Substitutions in a nanobody designed against 5-hydroxyisourate hydrolase

Target, 5-hydroxyisourate hydrolase: MGKLTTHVLDTAKGKPGAEIEVSLFRLDGNTLQHVITMTTNHDGRTNEPLLEETDFQRGKYQLQFNTAEYFIKSGVALSDIPFLDDVVIRFGIDDEKAHYHVPLLVSPYSFSTYRGS

Starting binder, a nanobody (VHH): EVQLVESGGGVVQPGGSLRLSCAASGFTFSDYSMSWVRQAPGKGPEWVSWIEDDGSLAFYADSVKGRFTISRDNSKNTLYLQMNSLRPEDTALYYCARDEDDTPLSNWEYSSQGTLVTVSS

Predicted starting complex, target first:
Amino acid sequence: MGKLTTHVLDTAKGKPGAEIEVSLFRLDGNTLQHVITMTTNHDGRTNEPLLEETDFQRGKYQLQFNTAEYFIKSGVALSDIPFLDDVVIRFGIDDEKAHYHVPLLVSPYSFSTYRGS
Amino acid sequence: EVQLVESGGGVVQPGGSLRLSCAASGFTFSDYSMSWVRQAPGKGPEWVSWIEDDGSLAFYADSVKGRFTISRDNSKNTLYLQMNSLRPEDTALYYCARDEDDTPLSNWEYSSQGTLVTVSS
């Protein structure tokens, strides 16, 4: 059975991105439908998959990570309008039986993601 | 059983180089992405680098970019970390870890002992 997971790594400090709010949305036409919001744990992961079992379905999705709040709480001096505010990843799930791992590697000025499993 | 065995650590002066190895057994190495993680005395674990299962993509913590290079040889079931321009703050016990989804930081205790790197004059 497929599932959706994530992992946040703080590449500026070289450690897990802990206590970051992660929100998942499903696209319904042009409208975003909120699915779930979780907070990353001390390992930078969510304690449960973002989608699993019957909730894991084909479709278009969006992840939102509250990254600017994280850096501000960790003492990073950001400009008045941070370069990276929230980080948003729009992606698709096509294989209903696959594990989709969508991590975020983030610093105040850059981010990366990839599809893992 | 899954085993990860690190080697190549030692004592080196600032500016020096070391190459760490991680020999993997008990699983299909080429199916998993791999990471290096380090733990300095009295501190929590710090992620260092990651490499994808076929070696085509790698990422680094900002503190080591440009100095460290992760690589793998899937024919030898071995992961490597080339560490150049070493600094005292790189002093730590270095561990390799399998696939981030299936290998939380605590899970590396089952599969590896780590190799100690000490950077001091």

Nothing here is measured at the bench: all structures and effects on binding are computed. Residues are numbered sequentially along each chain, without an antibody numbering scheme.

The site combines strands and loops of the target. In the starting model, binder Trp47 lies against target Leu9, Thr11 and Leu105 and shares a backbone hydrogen bond with target Gly14. Binder Phe59 covers target Leu105, Ser112 and Tyr114, while binder Asp62 sits at target Thr11 and Ala12. From CDR3, the nanobody's third hypervariable loop, Asp101 forms a salt bridge with target Arg45. Each mutant is built on and compared with the template, meaning the best design so far.

1. Mutant L105G shows a predicted gain in affinity. Binder Leu105, in CDR3, rests on target Pro16, whereas glycine only grazes target His7 and Arg45. Binder Thr103 gains a hydrogen bond to target His101, so removing the bulky side chain may let the loop settle more favorably. This mutant becomes the template.

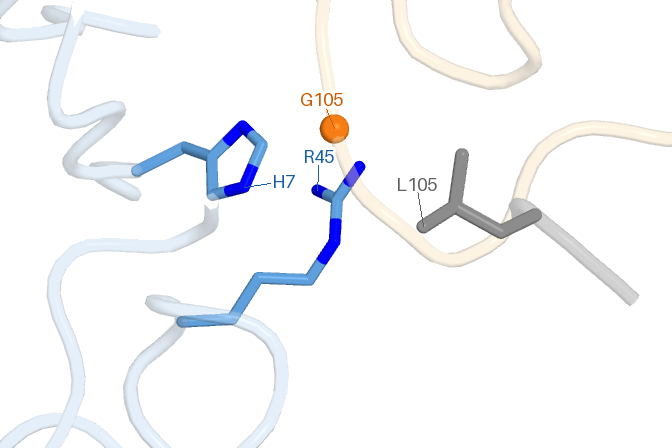
L105G near target His7 and Arg45, with the old binder overlaid on the new pose, the old side chain gray, the new one orange and target residues blue. Each close-up shows one of several predicted models, with close polar atoms joined by dashes; the text counts only contacts that most of the models share.

2. If F59S is introduced, the forecast for binding is severe impairment. Binder Phe59 spans target Leu105, Ser112 and Tyr114, and with serine the model cannot place the nanobody reliably. A small polar group probably cannot replace the ring on this largely hydrophobic patch. Phenylalanine stays.

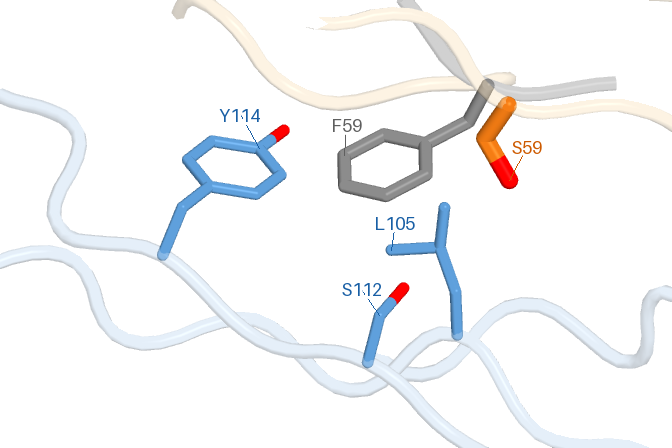
F59S with target Leu105, Ser112 and Tyr114.

3. N107L is expected to leave the complex about as stable as before. Binder Asn107 only brushes target Asp43, and leucine finds no lasting partner for its hydrophobic surface. Binder Asp102 loses contact with target Gly116 at no evident cost. The template is unchanged.

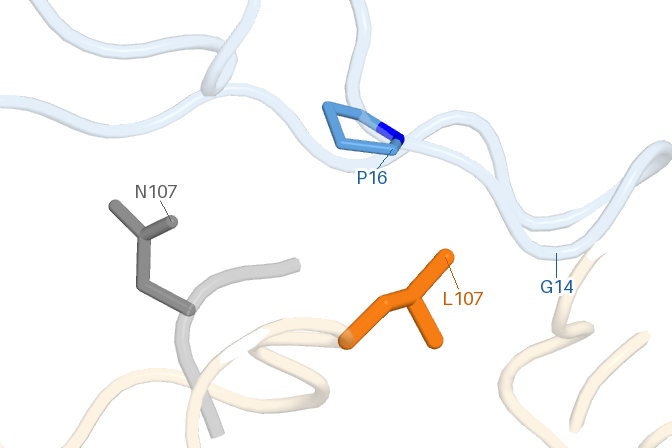
N107L near target Gly14 and Pro16, with the old binder overlaid on the new pose.

4. For T103D+N107S, the computed call on binding is neutral. Binder Thr103 hydrogen-bonds to target His101 and leans on target Pro103; aspartate bonds to target His7 and His101 and forms a salt bridge with Arg45. Binder Ser107 has no persistent contact. Elsewhere, binder Pro104 trades target Leu9 for Tyr114, and binder Asp102 leaves target Gly116. These shifts may offset the added polar bonds, and neither substitution is kept.

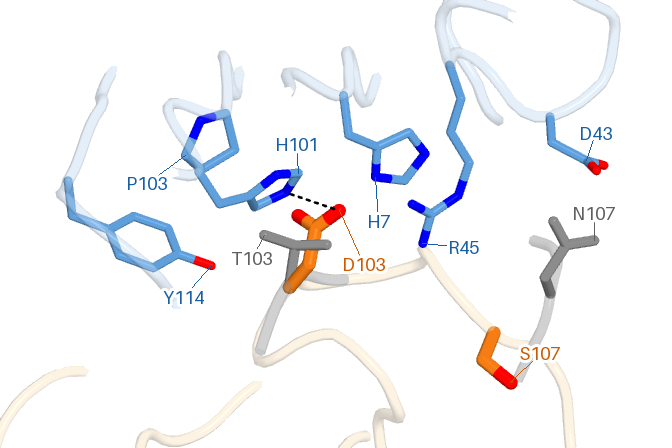
T103D+N107S with target His7, Asp43, Arg45, His101 and Pro103.

5. Mutant E52R+D53K gives a modelled gain in affinity. Neither acidic residue of the binder's CDR2 engages the target steadily, and the new Arg52 and Lys53 merely skim target Tyr114 and Ser117, respectively. Binder Thr103 even loses its hydrogen bond to target His101. The contacts do not explain the gain, and neither charge reversal can be credited alone. Both enter the template.

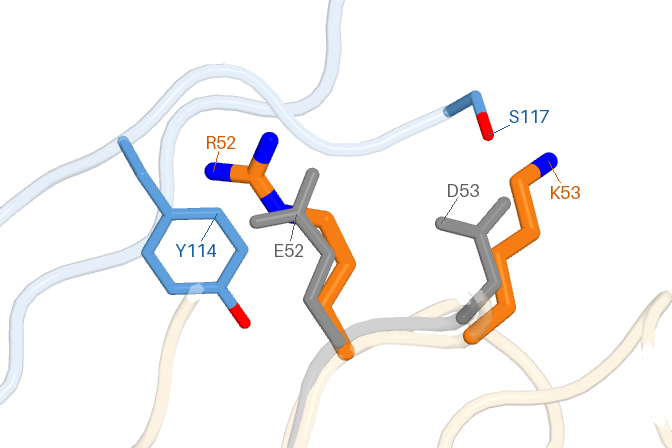
E52R+D53K with target Tyr114 and Ser117.

6. With T103S, the predicted verdict for binding is a large improvement. In the current template, binder Thr103 sits against target His7, His101 and Pro103 without hydrogen bonding. Serine bonds to target His7, Arg45 and His101 while still touching Pro103. The binder also gains hydrogen bonds from its Asp101 backbone to target His101 and from its Asp102 to the target Ser117 backbone. Dropping the methyl group plausibly lets the hydroxyl fit a tight polar pocket. The substitution is carried forward.

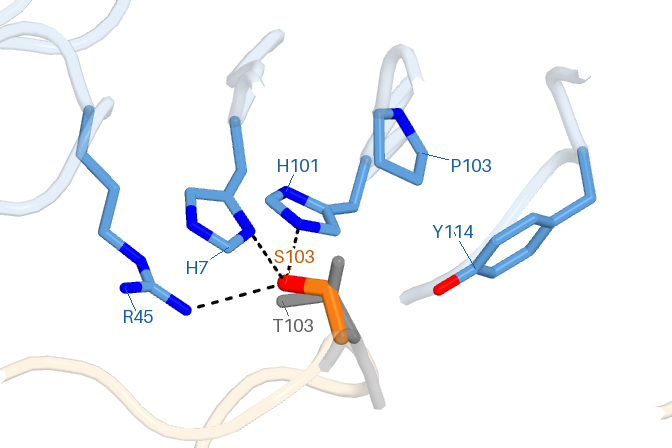
T103S with target His7, Arg45, His101 and Pro103.

7. S103P is expected to weaken the complex greatly. Proline has no hydroxyl, and the binder's hydrogen bonds from this position give way to glancing contact with target His7 and Arg45. The backbone bond from binder Asp101 to target His101 also goes. A new bond from binder Asp62 to target Thr11 apparently cannot compensate, and serine stays.

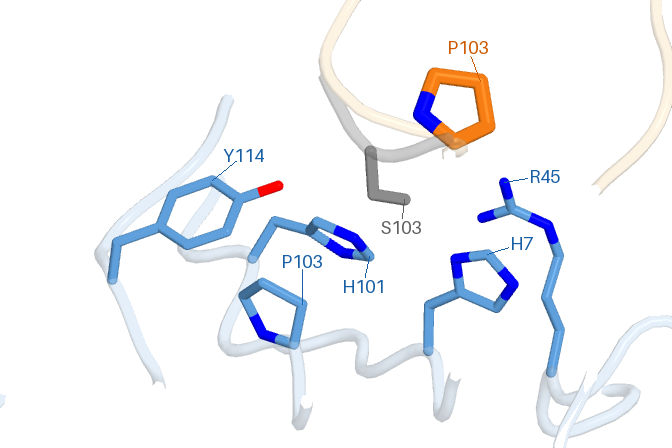
S103P with target His7, Arg45, His101 and Pro103.

8. The computed effect of F59T on binding is strongly unfavorable. Binder Thr59 still reaches target Leu105, but not Ser112 or Tyr114, which suggests that it is too short to cover the patch. Again binder Asp62 gains a bond to target Thr11 and binder Asp101 loses its backbone bond to target His101. The template stands.

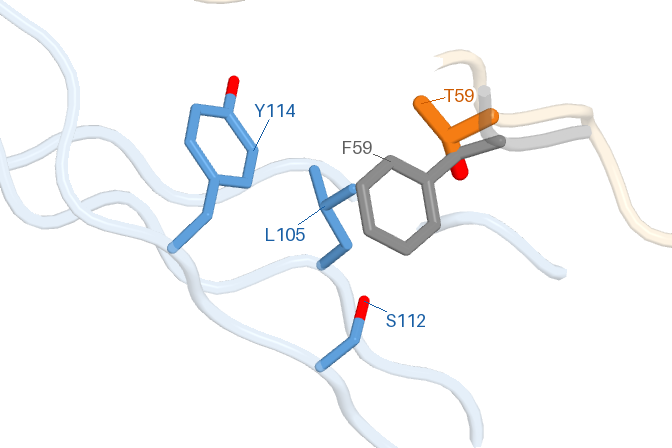
F59T with target Leu105, Ser112 and Tyr114.

9. Mutant F59H shows a large predicted loss in affinity. Histidine keeps a ring against target Leu105 and Tyr114 but lets go of Ser112. Binder Arg52 gains a hydrogen bond to the target Arg115 backbone, binder Asp62 bonds to target Thr11, and binder Ser106 switches its bond from target Asp43 to Arg45. Despite these additions, a smaller, more polar ring seems a poor stand-in for phenylalanine, which is retained.

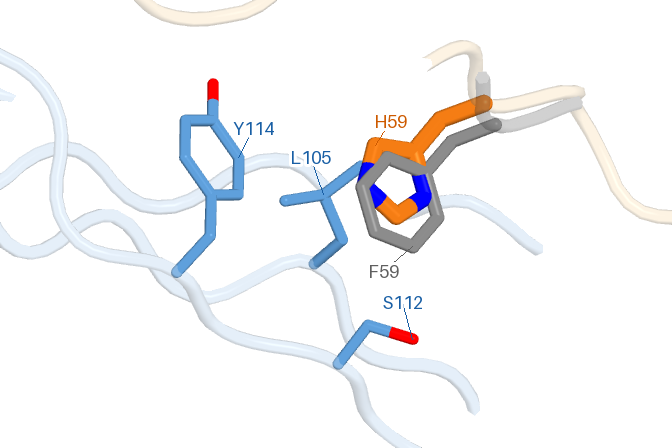
F59H with target Leu105, Ser112 and Tyr114.

10. If D101Y is introduced, the forecast for binding is impairment. Binder Asp101 supplies a salt bridge to target Arg45 and a backbone bond to target His101; tyrosine instead lies against target His99 and His101. Binder Asp102 loses its bond to target Ser117, and binder Ser103 shifts its packing from target Pro103 to His101. Aromatic contact appears not to repay the lost polar links, so aspartate stays.

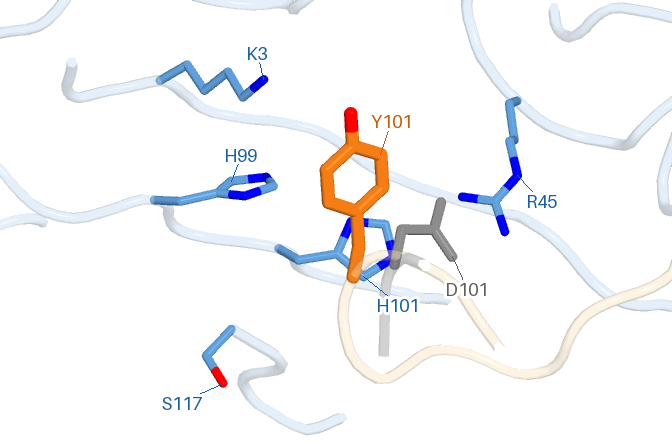
D101Y with target Arg45, His99, His101 and Ser117.

11. D101W is expected to weaken the complex sharply. Tryptophan spreads over target Thr5, His99, His101 and Ser117 and makes a backbone bond with Ser117, while binder Arg52 bonds to the target Arg115 backbone. As with tyrosine, however, the salt bridge disappears, along with the bond from binder Asp102 to target Ser117 and the contact of binder Ser103 with target Pro103. Charge pairing and loop fit probably matter more here than bulk. The mutant is set aside.

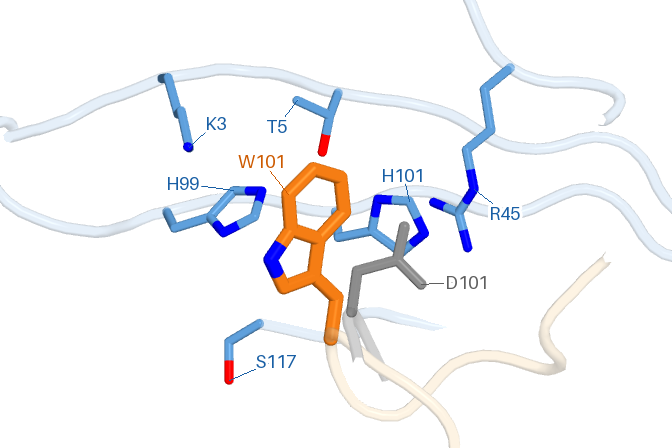
D101W with target Thr5, Arg45, His99, His101 and Ser117.

12. For N107H, the modelled call on binding is neutral. Histidine settles against target Asp43, which binder Asn107 hardly reaches. The closer contact seems to be worth little, and the template keeps asparagine.

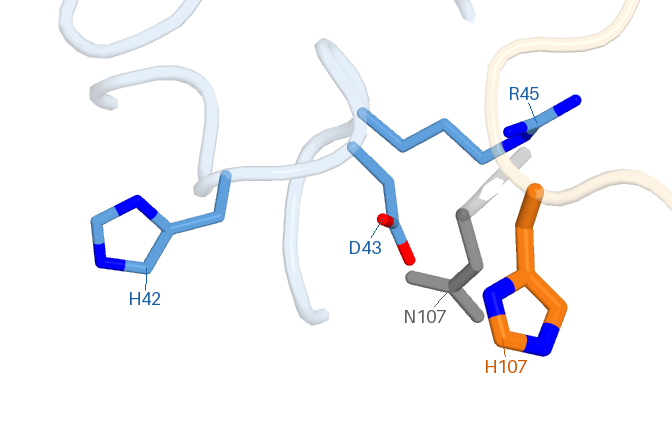
N107H with target His42, Asp43 and Arg45.

13. Mutant D102I gives a large computed loss in affinity. Binder Asp102 holds the end of the target chain, bonding through its backbone to Tyr114, touching Gly116 and hydrogen-bonding to the Ser117 backbone. With isoleucine, no dependable arrangement of the complex emerges. A branched hydrocarbon cannot make the side-chain hydrogen bond and may also distort the loop. Aspartate is retained.

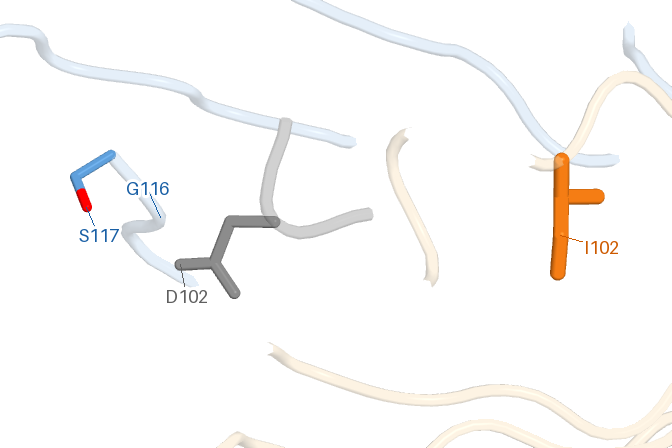
D102I near target Gly116 and Ser117, with the mutant overlaid on the earlier design's pose.

14. With W108Q, the predicted verdict for binding is essentially no change. Neither binder Trp108 nor the glutamine makes lasting contact with the target, which probably explains why losing so large a ring is tolerated. The template remains the same.

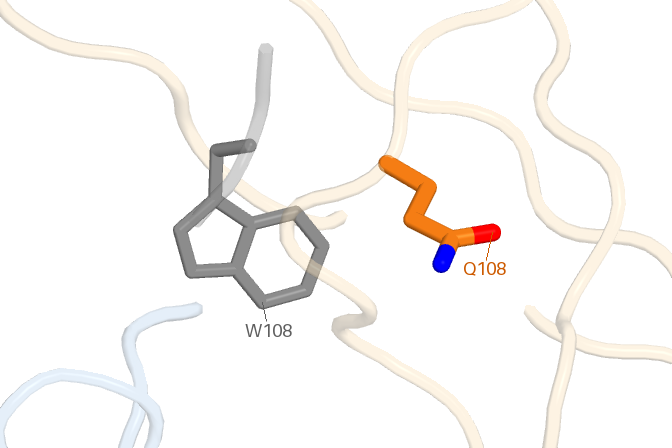
W108Q, with the old binder overlaid on the new pose and no target residue close enough to draw.

15. W108R is expected to leave the strength of the complex about the same. Like tryptophan, arginine finds no steady partner on the target. Binder Ser106 loses its hydrogen bond to target Asp43, suggesting that this bond is dispensable. The substitution is not adopted.

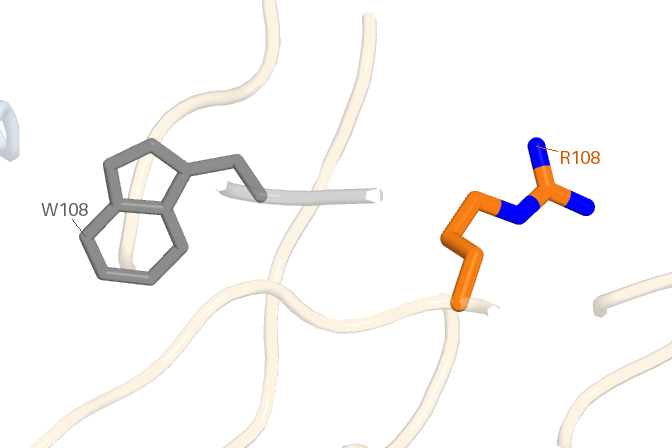
W108R, with the old binder overlaid on the new pose and no target residue within drawing range.

16. The computed effect of G105A on binding is neutral. Binder Gly105 has only marginal contact with target Arg45, and alanine has none that persists; binder Ser103 adds packing against target His101. The loop seems to have room for a methyl group, although the starting leucine fares worse than glycine. Glycine stays.

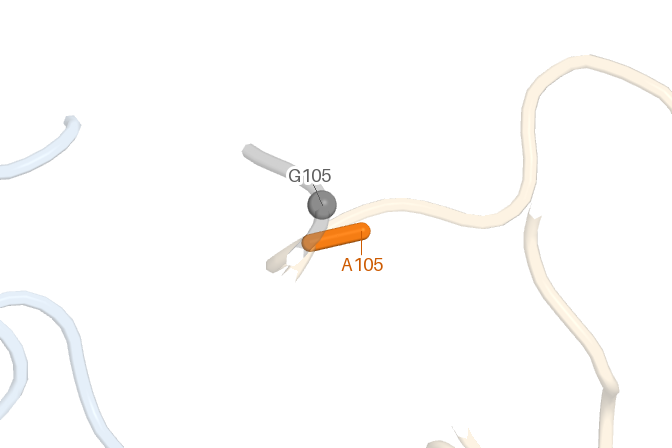
G105A, with no target residue near enough to be shown.

17. Mutant S103D+N107G shows a large predicted loss in affinity. Binder Asp103 keeps hydrogen bonds to target His7 and His101 and forms a salt bridge with target Arg45, but binder Asp101 loses its own links to Arg45 and His101. Binder Gly107 makes no steady contact, and binder Pro104 moves from target Leu9 to Tyr114. The aspartates may compete for the same arginine, though added flexibility from glycine could also contribute. Neither substitution is kept.

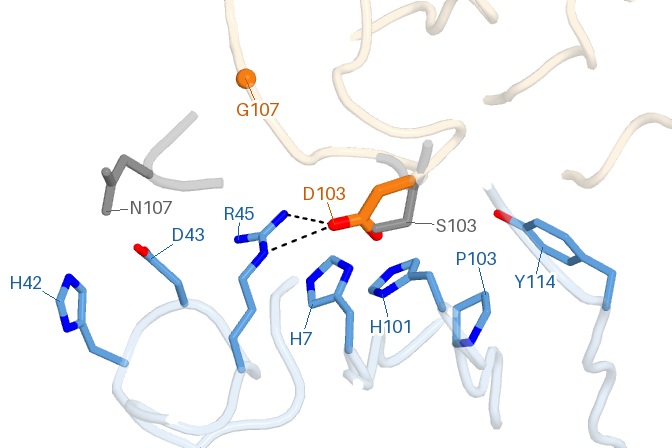
S103D+N107G with target His7, Asp43, Arg45, His101 and Tyr114.

18. If S103D+G105M is introduced, the forecast for binding is impairment. Binder Asp103 again pairs with target Arg45 while binder Asp101 loses its salt bridge and backbone bond. Binder Met105 reaches target Leu9, Lys15 and Pro16, which glycine does not, and binder Ser106 loses its bond to target Asp43. The new packing apparently fails to make up for the rearranged polar network, but the substitutions cannot be judged separately. The template stands.

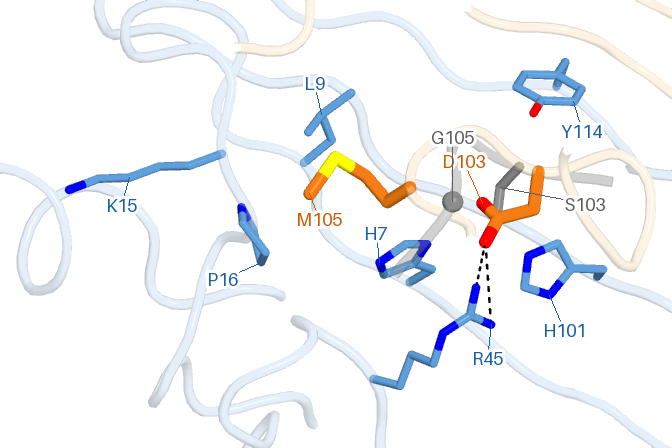
S103D+G105M with target His7, Leu9, Lys15, Pro16, Arg45 and His101.

The best design overall is mutant 6, which carries E52R+D53K+T103S+L105G. It is predicted to bind far better than the starting nanobody, and its interface is modelled with confidence.

Final sequence: EVQLVESGGGVVQPGGSLRLSCAASGFTFSDYSMSWVRQAPGKGPEWVSWIRKDGSLAFYADSVKGRFTISRDNSKNTLYLQMNSLRPEDTALYYCARDEDDSPGSNWEYSSQGTLVTVSS

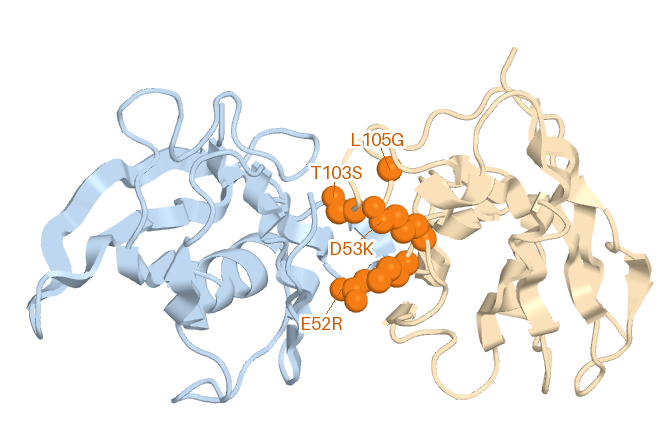
The whole final complex, with the target pale blue, the binder pale orange and side chains that differ from the start as orange spheres.

Against this target, the predictions favor an aromatic surface next to a closely fitted polar loop. Binder Trp47 covers target Leu9, Thr11 and Gly14, binder Asp62 holds target Thr11 and Ala12, and binder Trp50 and Leu57 meet target Tyr114, although none of these positions is varied. Binder position 59 favors phenylalanine over target Leu105, Ser112 and Tyr114; serine, threonine and even histidine are far poorer.

In the binder's CDR3, the models favor Asp101 to pair with target Arg45, Asp102 to hold the end of the target chain, and a small hydroxyl at Ser103 to bond with target His7, Arg45 and His101. Glycine or alanine suits binder position 105. Binder Arg52 and Lys53 are favored as a pair for reasons that remain unclear, while the single substitutions tried at binder positions 107 and 108 make little difference. The changes predicted to be worth avoiding in this loop are aromatics at 101, isoleucine at 102, and threonine, proline or probably aspartate in place of Ser103, even when the replacement brings new contacts of its own.